Student: How does a nanobody grip a surface that mixes charged side chains, which are costly to strip of water, with small nonpolar patches? That is the problem posed by our target, the divalent-cation tolerance protein CutA from Verrucomicrobiota.

The target sequence is: MKLALTTFATQEEAAAVVRQLLEERVIACGTILPPARSLYVWHGKVEDSTESVVLLKTGASRLDDLRERLLALHPYDTPEFVVLDPETASPAYLAWVRQSCGE

The starting nanobody is: QVQLVESGGGLVQAGGSLRLSCAASGFTFAILYMAWYRQAPGKEREWVAAIYVDYDSIKYADSVKGRFTISRDNAKNTVYLQMNSLKPEDTAVYYCYVLGKNKYWGQGTQVTVSA

This is the structural model for those sequences.
């Protein structure tokens, strides 16, 4: 399985996109975290924004499809898409993830 | 070809009302989510209101709750935004957003609320 991080400006936008990705079976699960503060430097200034971080769970074979579909659906022109590779997962959970993505 | 056409913007005094329309055409697939965004000069585009078509669920940004009403006409693939009790801070370009197979943006309609 693979994990992917992405970020939305609002919970509502995140829910709309996660719902569509589930319908397309390119993810098994999309967890929308509570609103977070993002601090970063932009044009020489520290910015402080409220964002919604989303953790997407998918099968390894669906990762390229997920990237393509997220880019096509996300309201941002250049959305965050950062992939994490789990060291391990419980066998039952991994089986559920693979089945949910049509693996 | 997919097209989104916004209309109904204009100049209005504070406390006034406007009704925005967004006509969606050229879709060969189901529309699942329709929303309004706005962008004030020098600001990032912000989400205002949305309809989840499949569940008839409606959501609003806190800044517009109780003043704005989003609705749609299923037969015409048109979404509306009734804006009441308008304030100068509502001044922005208002954009229609449609989510289906892909994301689609309209060209925008200007709303100006004078003090």

Tutor: It has to cover the nonpolar patches while giving buried polar groups new partners. Every structure and outcome here is computed from modelled interfaces rather than measured. Numbering runs sequentially along each chain, not by an antibody scheme, and all mutations are in the binder. The starting sequence, which has no reliable predicted placement on the target, is our first working design.

Student: Can you help me understand how Y55->D in CDR2 and Y97->Q in CDR3 affect recognition of the target?

Tutor: Predicted recognition suffers. Both mutations replace an aromatic ring with a smaller polar group, but neither design docks convincingly, so contacts cannot explain the decline.

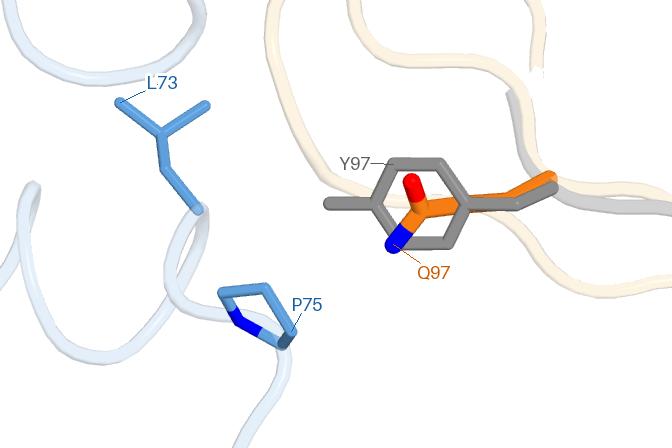
Y97->Q near target L73 and P75, with the old side chain gray, the new one orange and target residues blue. Here and below, any dashes link polar atoms that lie close in one sampled model; the description keeps to bonds found in a majority of the models.

Student: Pick the word for the mutant with Y55->F and Y97->G: stronger or weaker?

Tutor: Weaker, by prediction. Position 55 loses only its hydroxyl, while 97 loses its whole side chain. The placement is still uncertain, and I cannot apportion blame.

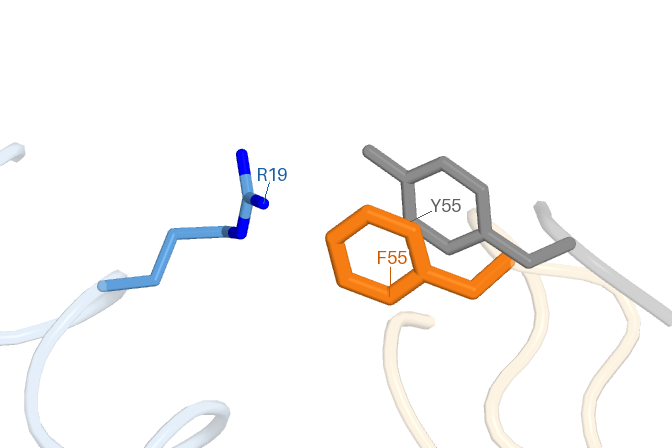
Y55->F near target R19, with the old binder laid onto the new pose.

Student: What happens to binding with L32->Y and Y33->R in CDR1?

Tutor: Predicted binding probably deteriorates. The loop gains a ring at 32 and trades one for a positive charge at 33, without finding a dependable fit. We keep the starting sequence.

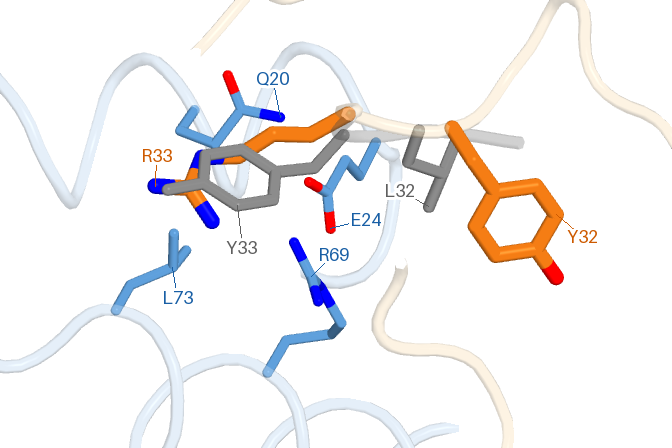
L32->Y and Y33->R with target Q20, E24, R69 and L73, the old binder laid onto the new pose.

Student: Do Y33->I and Y55->E strengthen binding?

Tutor: Yes, they are predicted to, and a defined interface appears. Binder I33 rests against E13 and A16 on a target helix, while binder E55 forms a salt bridge with target R19. Plausibly, the compact hydrocarbon suits the small alanine and the nonpolar stem of the glutamate, and the new acid complements the arginine. The mutations share the credit, and this becomes the working design.

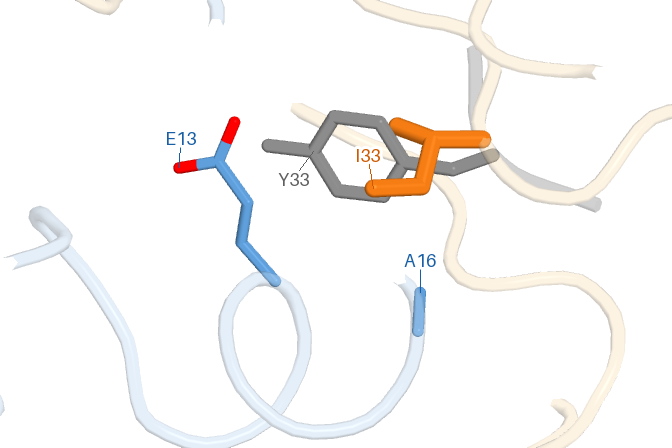
Y33->I beside target E13 and A16, with the old binder laid onto the new pose.

Student: How is recognition affected by Y52->F in CDR2 together with K101->E in CDR3?

Tutor: It suffers in the prediction. Binder Y52 hydrogen-bonds to target T10 and lies against E12 and E13, while the backbone of binder K101 bonds to target R69. The mutant removes that hydroxyl and reverses that charge, and its placement becomes doubtful. Either change could be responsible.

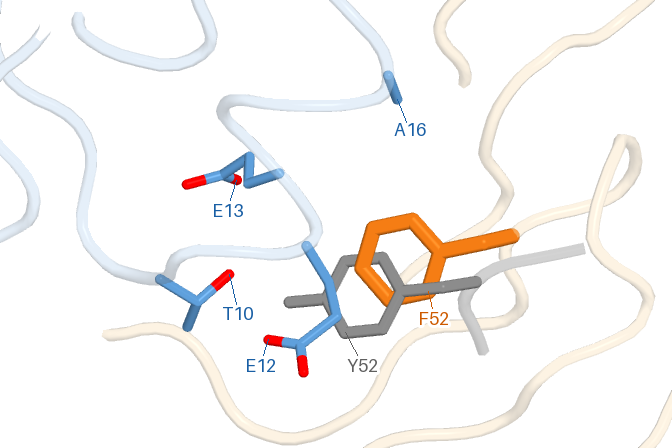
Y52->F with target T10, E12, E13 and A16.

Student: Stronger or weaker with I33->M, K101->R and N102->F?

Tutor: Predicted binding is much weaker, with no trustworthy docking. Phenylalanine cannot replace the side-chain hydrogen bonding of an asparagine, and binder N102 bonds to target R69. Methionine may also fit less neatly against target E13 and A16. Arginine keeps the charge at 101, but these effects cannot be separated.

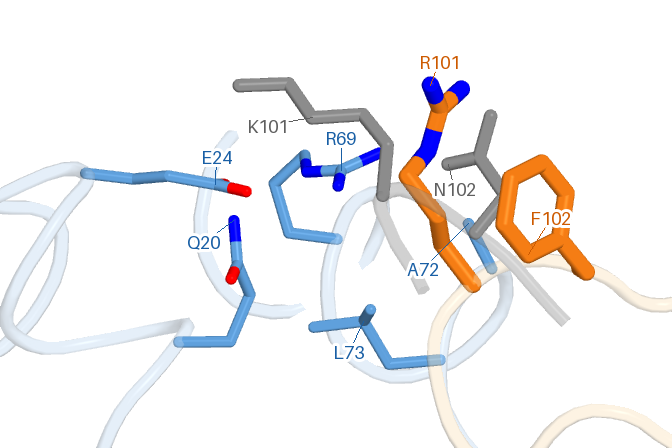
K101->R and N102->F with target Q20, E24, R69, A72 and L73, the mutant laid onto the earlier design's pose.

Student: What happens when the binder carries Y52->F, G100->S and K101->E?

Tutor: Predicted binding probably improves, and we carry all three forward. Binder F52 gives up the bond to target T10 but stays against E12 and E13. Binder E101 keeps the backbone bond to target R69, and its negative charge may suit that neighbor.

Only G100->S distinguishes this from the earlier Y52->F, K101->E mutant, so serine makes the difference in this background. Contacts do not show why: glycine brushes target Q20 and L73, and serine merely brushes L73. Perhaps it steadies CDR3, being less flexible than glycine.

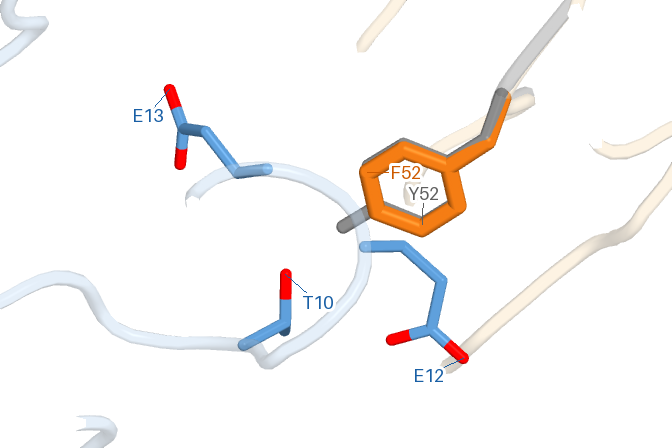
Y52->F with target T10, E12 and E13.

Student: Do F52->Y and E55->I strengthen binding?

Tutor: No, modelled binding gets weaker. Tyrosine restores the hydrogen bond to target T10, but binder I55 only grazes target E12 and R19 and cannot form a salt bridge. Binder D54 pairs with R19 instead. I infer that these substitutes do not make up for the glutamate, although the tyrosine could also carry a cost.

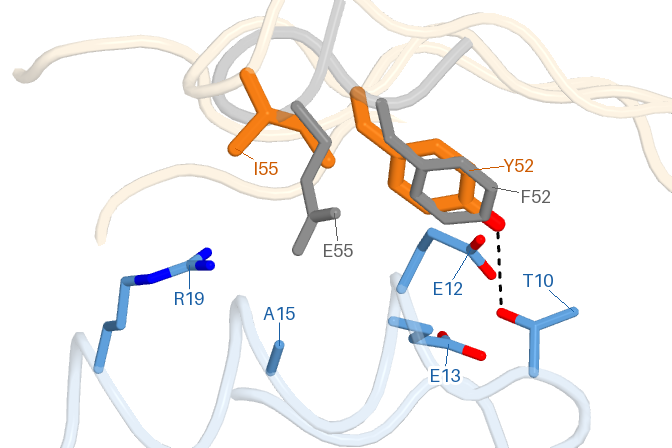
F52->Y and E55->I with target T10, E12, E13, A15 and R19.

Student: Help me understand what I33->M, K59->R in CDR2, and Y97->F do to recognition.

Tutor: Predicted recognition suffers badly, and the docking becomes unreliable. Binder K59 lies along target E12 and forms a salt bridge with it. Binder Y97 covers target P75 and hydrogen-bonds to the backbone of L73. Although the substitutions look conservative, they reshape the positive group, remove the hydroxyl and alter the fit at 33 all at once.

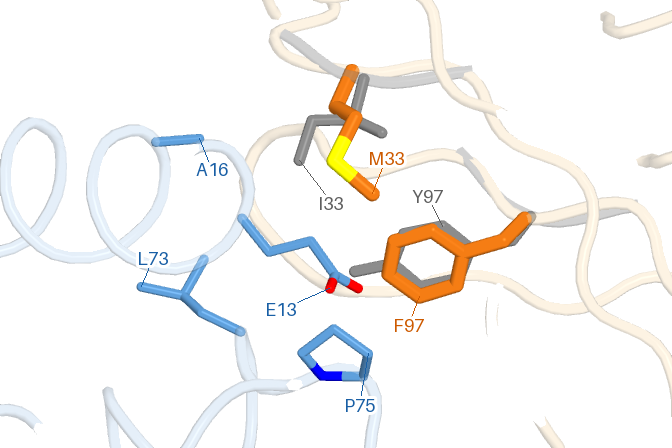
Y97->F and I33->M with target E13, A16, L73 and P75.

Student: Which word fits F52->Y with Y97->Q, stronger or weaker?

Tutor: Far weaker, as computed, and the mutant has no settled position. Earlier designs dock with tyrosine at 52, so suspicion falls on 97. Glutamine can form hydrogen bonds but offers no broad ring to lay against target P75.

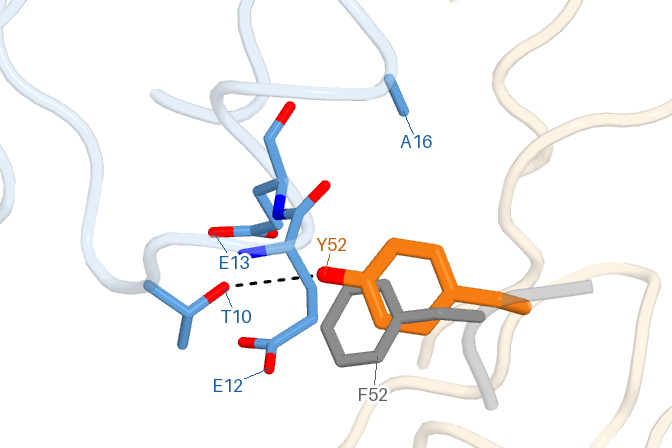
F52->Y with target T10, E12, E13 and A16.

Student: What becomes of binding with F52->H and Y97->L?

Tutor: It probably deteriorates sharply, and the model no longer places the binder with confidence. Histidine puts a smaller, more polar ring where phenylalanine meets target E12 and E13. Leucine is hydrophobic but lacks tyrosine's flat face for target P75. Either could spoil the fit.

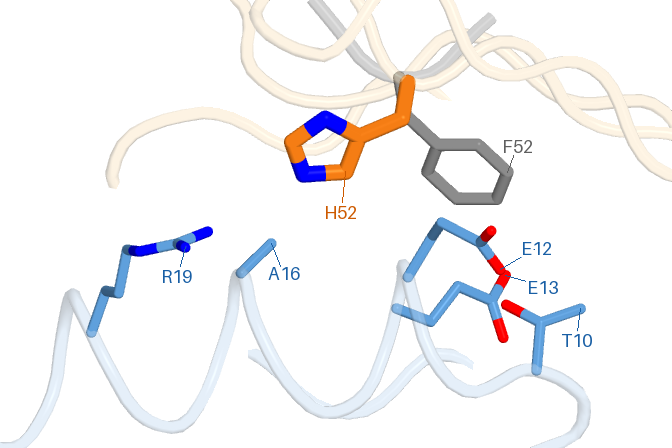
F52->H with target T10, E12, E13, A16 and R19.

Student: Does combining I33->A with S100->R strengthen binding?

Tutor: No, predicted binding gets far weaker and the pose is in doubt. Alanine may leave a gap over target E13 and A16. Meanwhile, a long, charged arginine replaces a serine that just skims target L73, and may be hard to accommodate.

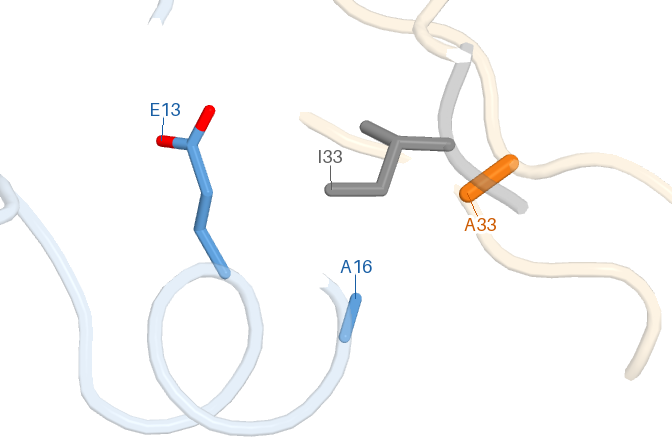
I33->A with target E13 and A16, the mutant laid onto the earlier design's pose.

Student: And how does recognition respond to I33->F with S100->Y?

Tutor: It is predicted to suffer greatly, again without a credible placement. Rings could crowd the target's E13 and A16 on one side and L73 on the other. Together with the alanine mutant, this suggests that 33 needs a particular size and shape, though position 100 changes in both.

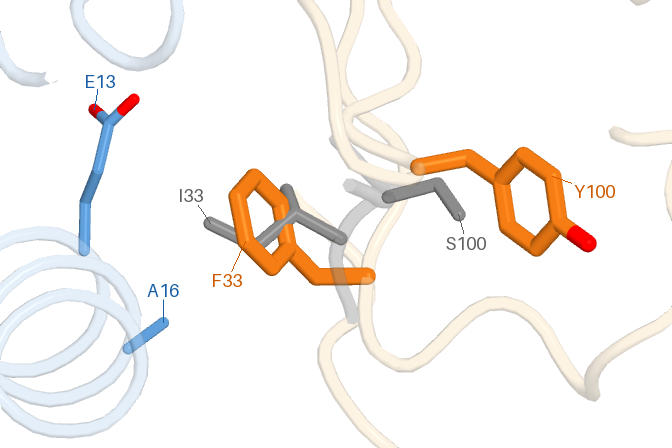
I33->F and S100->Y with target E13 and A16, the mutant laid onto the earlier design's pose.

Student: Stronger or weaker for E101->T and N102->R?

Tutor: Weaker, in the model. Binder T101 keeps the backbone bond to target R69, which needs no particular side chain. Binder R102 loses asparagine's hydrogen bond to R69 and leans on target A72 instead. Removing an acid and adding a positive charge near the target's arginine probably hurts as well.

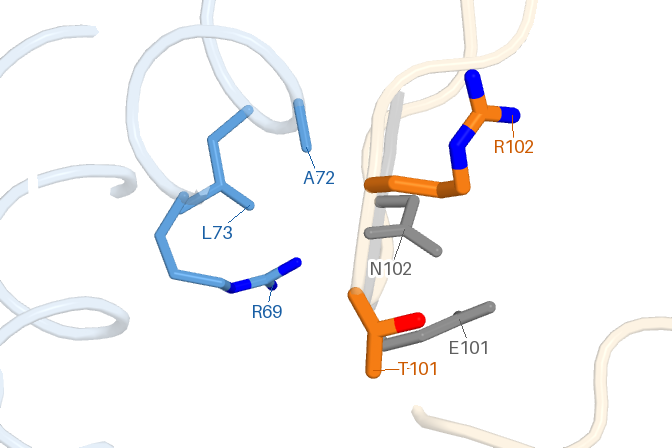
N102->R and E101->T with target R69, A72 and L73.

Student: What happens to binding with F29->S and L32->M in CDR1?

Tutor: Predicted binding probably improves, making this the working design. Binder L32 only glances off target A16 and Q20, whereas M32 settles against Q20, perhaps because its longer, flexible chain reaches better. Position 29 has no persistent target contact before or after, so any contribution from it is presumably indirect.

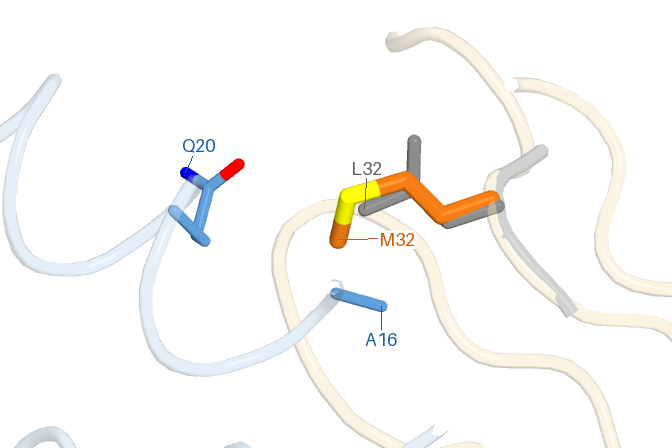
L32->M with target A16 and Q20.

Student: Do A30->P in CDR1 and D54->V in CDR2 strengthen binding?

Tutor: Yes, according to the prediction, and both are kept. Binder D54 has no lasting target contact in the working design, while V54 nestles against target R19. Arginine has a hydrocarbon stem as well as a charged tip, so valine may complement the salt bridge from binder E55. Position 30 stays off the interface, though proline could stiffen its loop. The gain comes despite binder Y97 losing its hydrogen bond to the backbone of target L73.

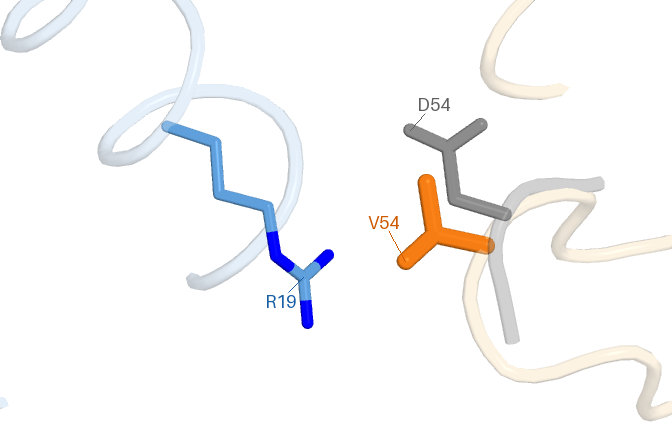
D54->V beside target R19.

Student: What is the effect of I33->T and S100->T on recognition?

Tutor: Computed recognition suffers. Threonine is branched like isoleucine but smaller and more polar, and binder T33 only just reaches target A16, losing E13. Binder T100 brushes target Q20 and L73, as serine does in the working design. Binder Y97 regains its bond to L73, yet that is not enough, so poorer packing at 33 is the likelier cause.

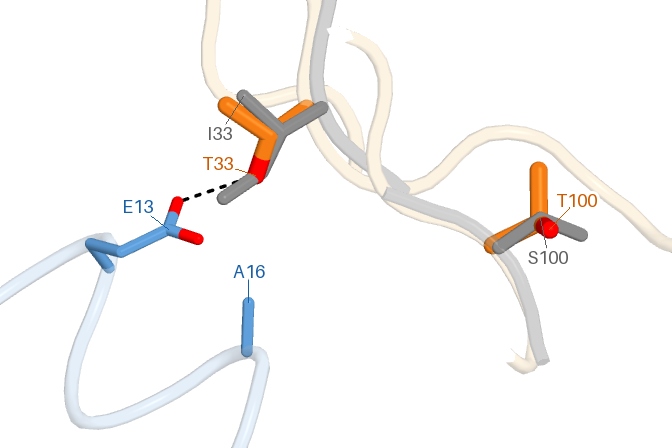
I33->T and S100->T with target E13 and A16.

Student: Which design comes out best overall?

Tutor: The one that adds A30->P and D54->V. It also retains F29->S, L32->M, Y33->I, Y52->F, Y55->E, G100->S and K101->E. Its predicted binding is far better than at the start, and its modelled interface is confident.

Its sequence is: QVQLVESGGGLVQAGGSLRLSCAASGFTSPIMIMAWYRQAPGKEREWVAAIFVVEDSIKYADSVKGRFTISRDNAKNTVYLQMNSLKPEDTAVYYCYVLSENKYWGQGTQVTVSA

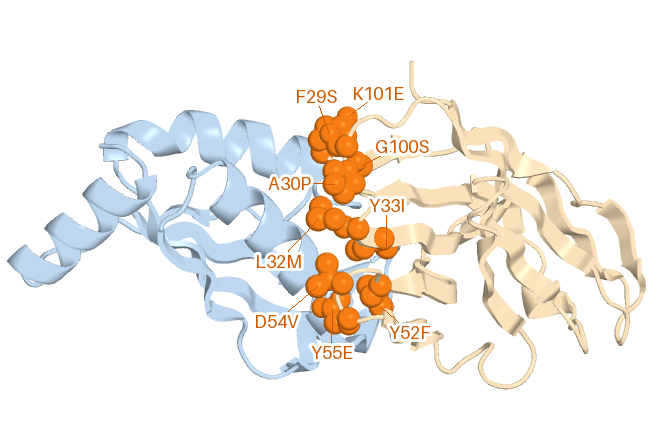
The final complex, with the target pale blue, the binder pale orange and side chains that differ from the start as orange spheres.

Student: So what does this target want from a binder?

Tutor: Along the target helix bearing E12, E13, A16 and R19, the predictions favor fitted nonpolar groups alongside complementary charges. That means isoleucine at binder 33, phenylalanine at 52 and valine at 54, with E55 pairing with target R19 and K59 with target E12.

Around target R69 to Y76, they favor binder Y97 against P75, L99 against L73 and a small serine at 100. The backbone of binder E101 and the asparagine at 102 bond to target R69, while binder K103 bonds to the target backbone. The framework contributes too: binder Y37 meets target E13 and P75, E44 meets W42, W47 meets T10, and W105 meets P75. Those framework residues, like L99 and K103, are never varied here.

The predictions argue against resizing I33, replacing Y97, putting bulk at 100, or swapping the partners of target R19 and R69 for groups that cannot bond to them. Because the mutations come in groups, these are inferences about each position. Avoid chasing hydrogen bonds for their own sake, too: the best design does without those to target T10 from position 52 and to L73 from position 97.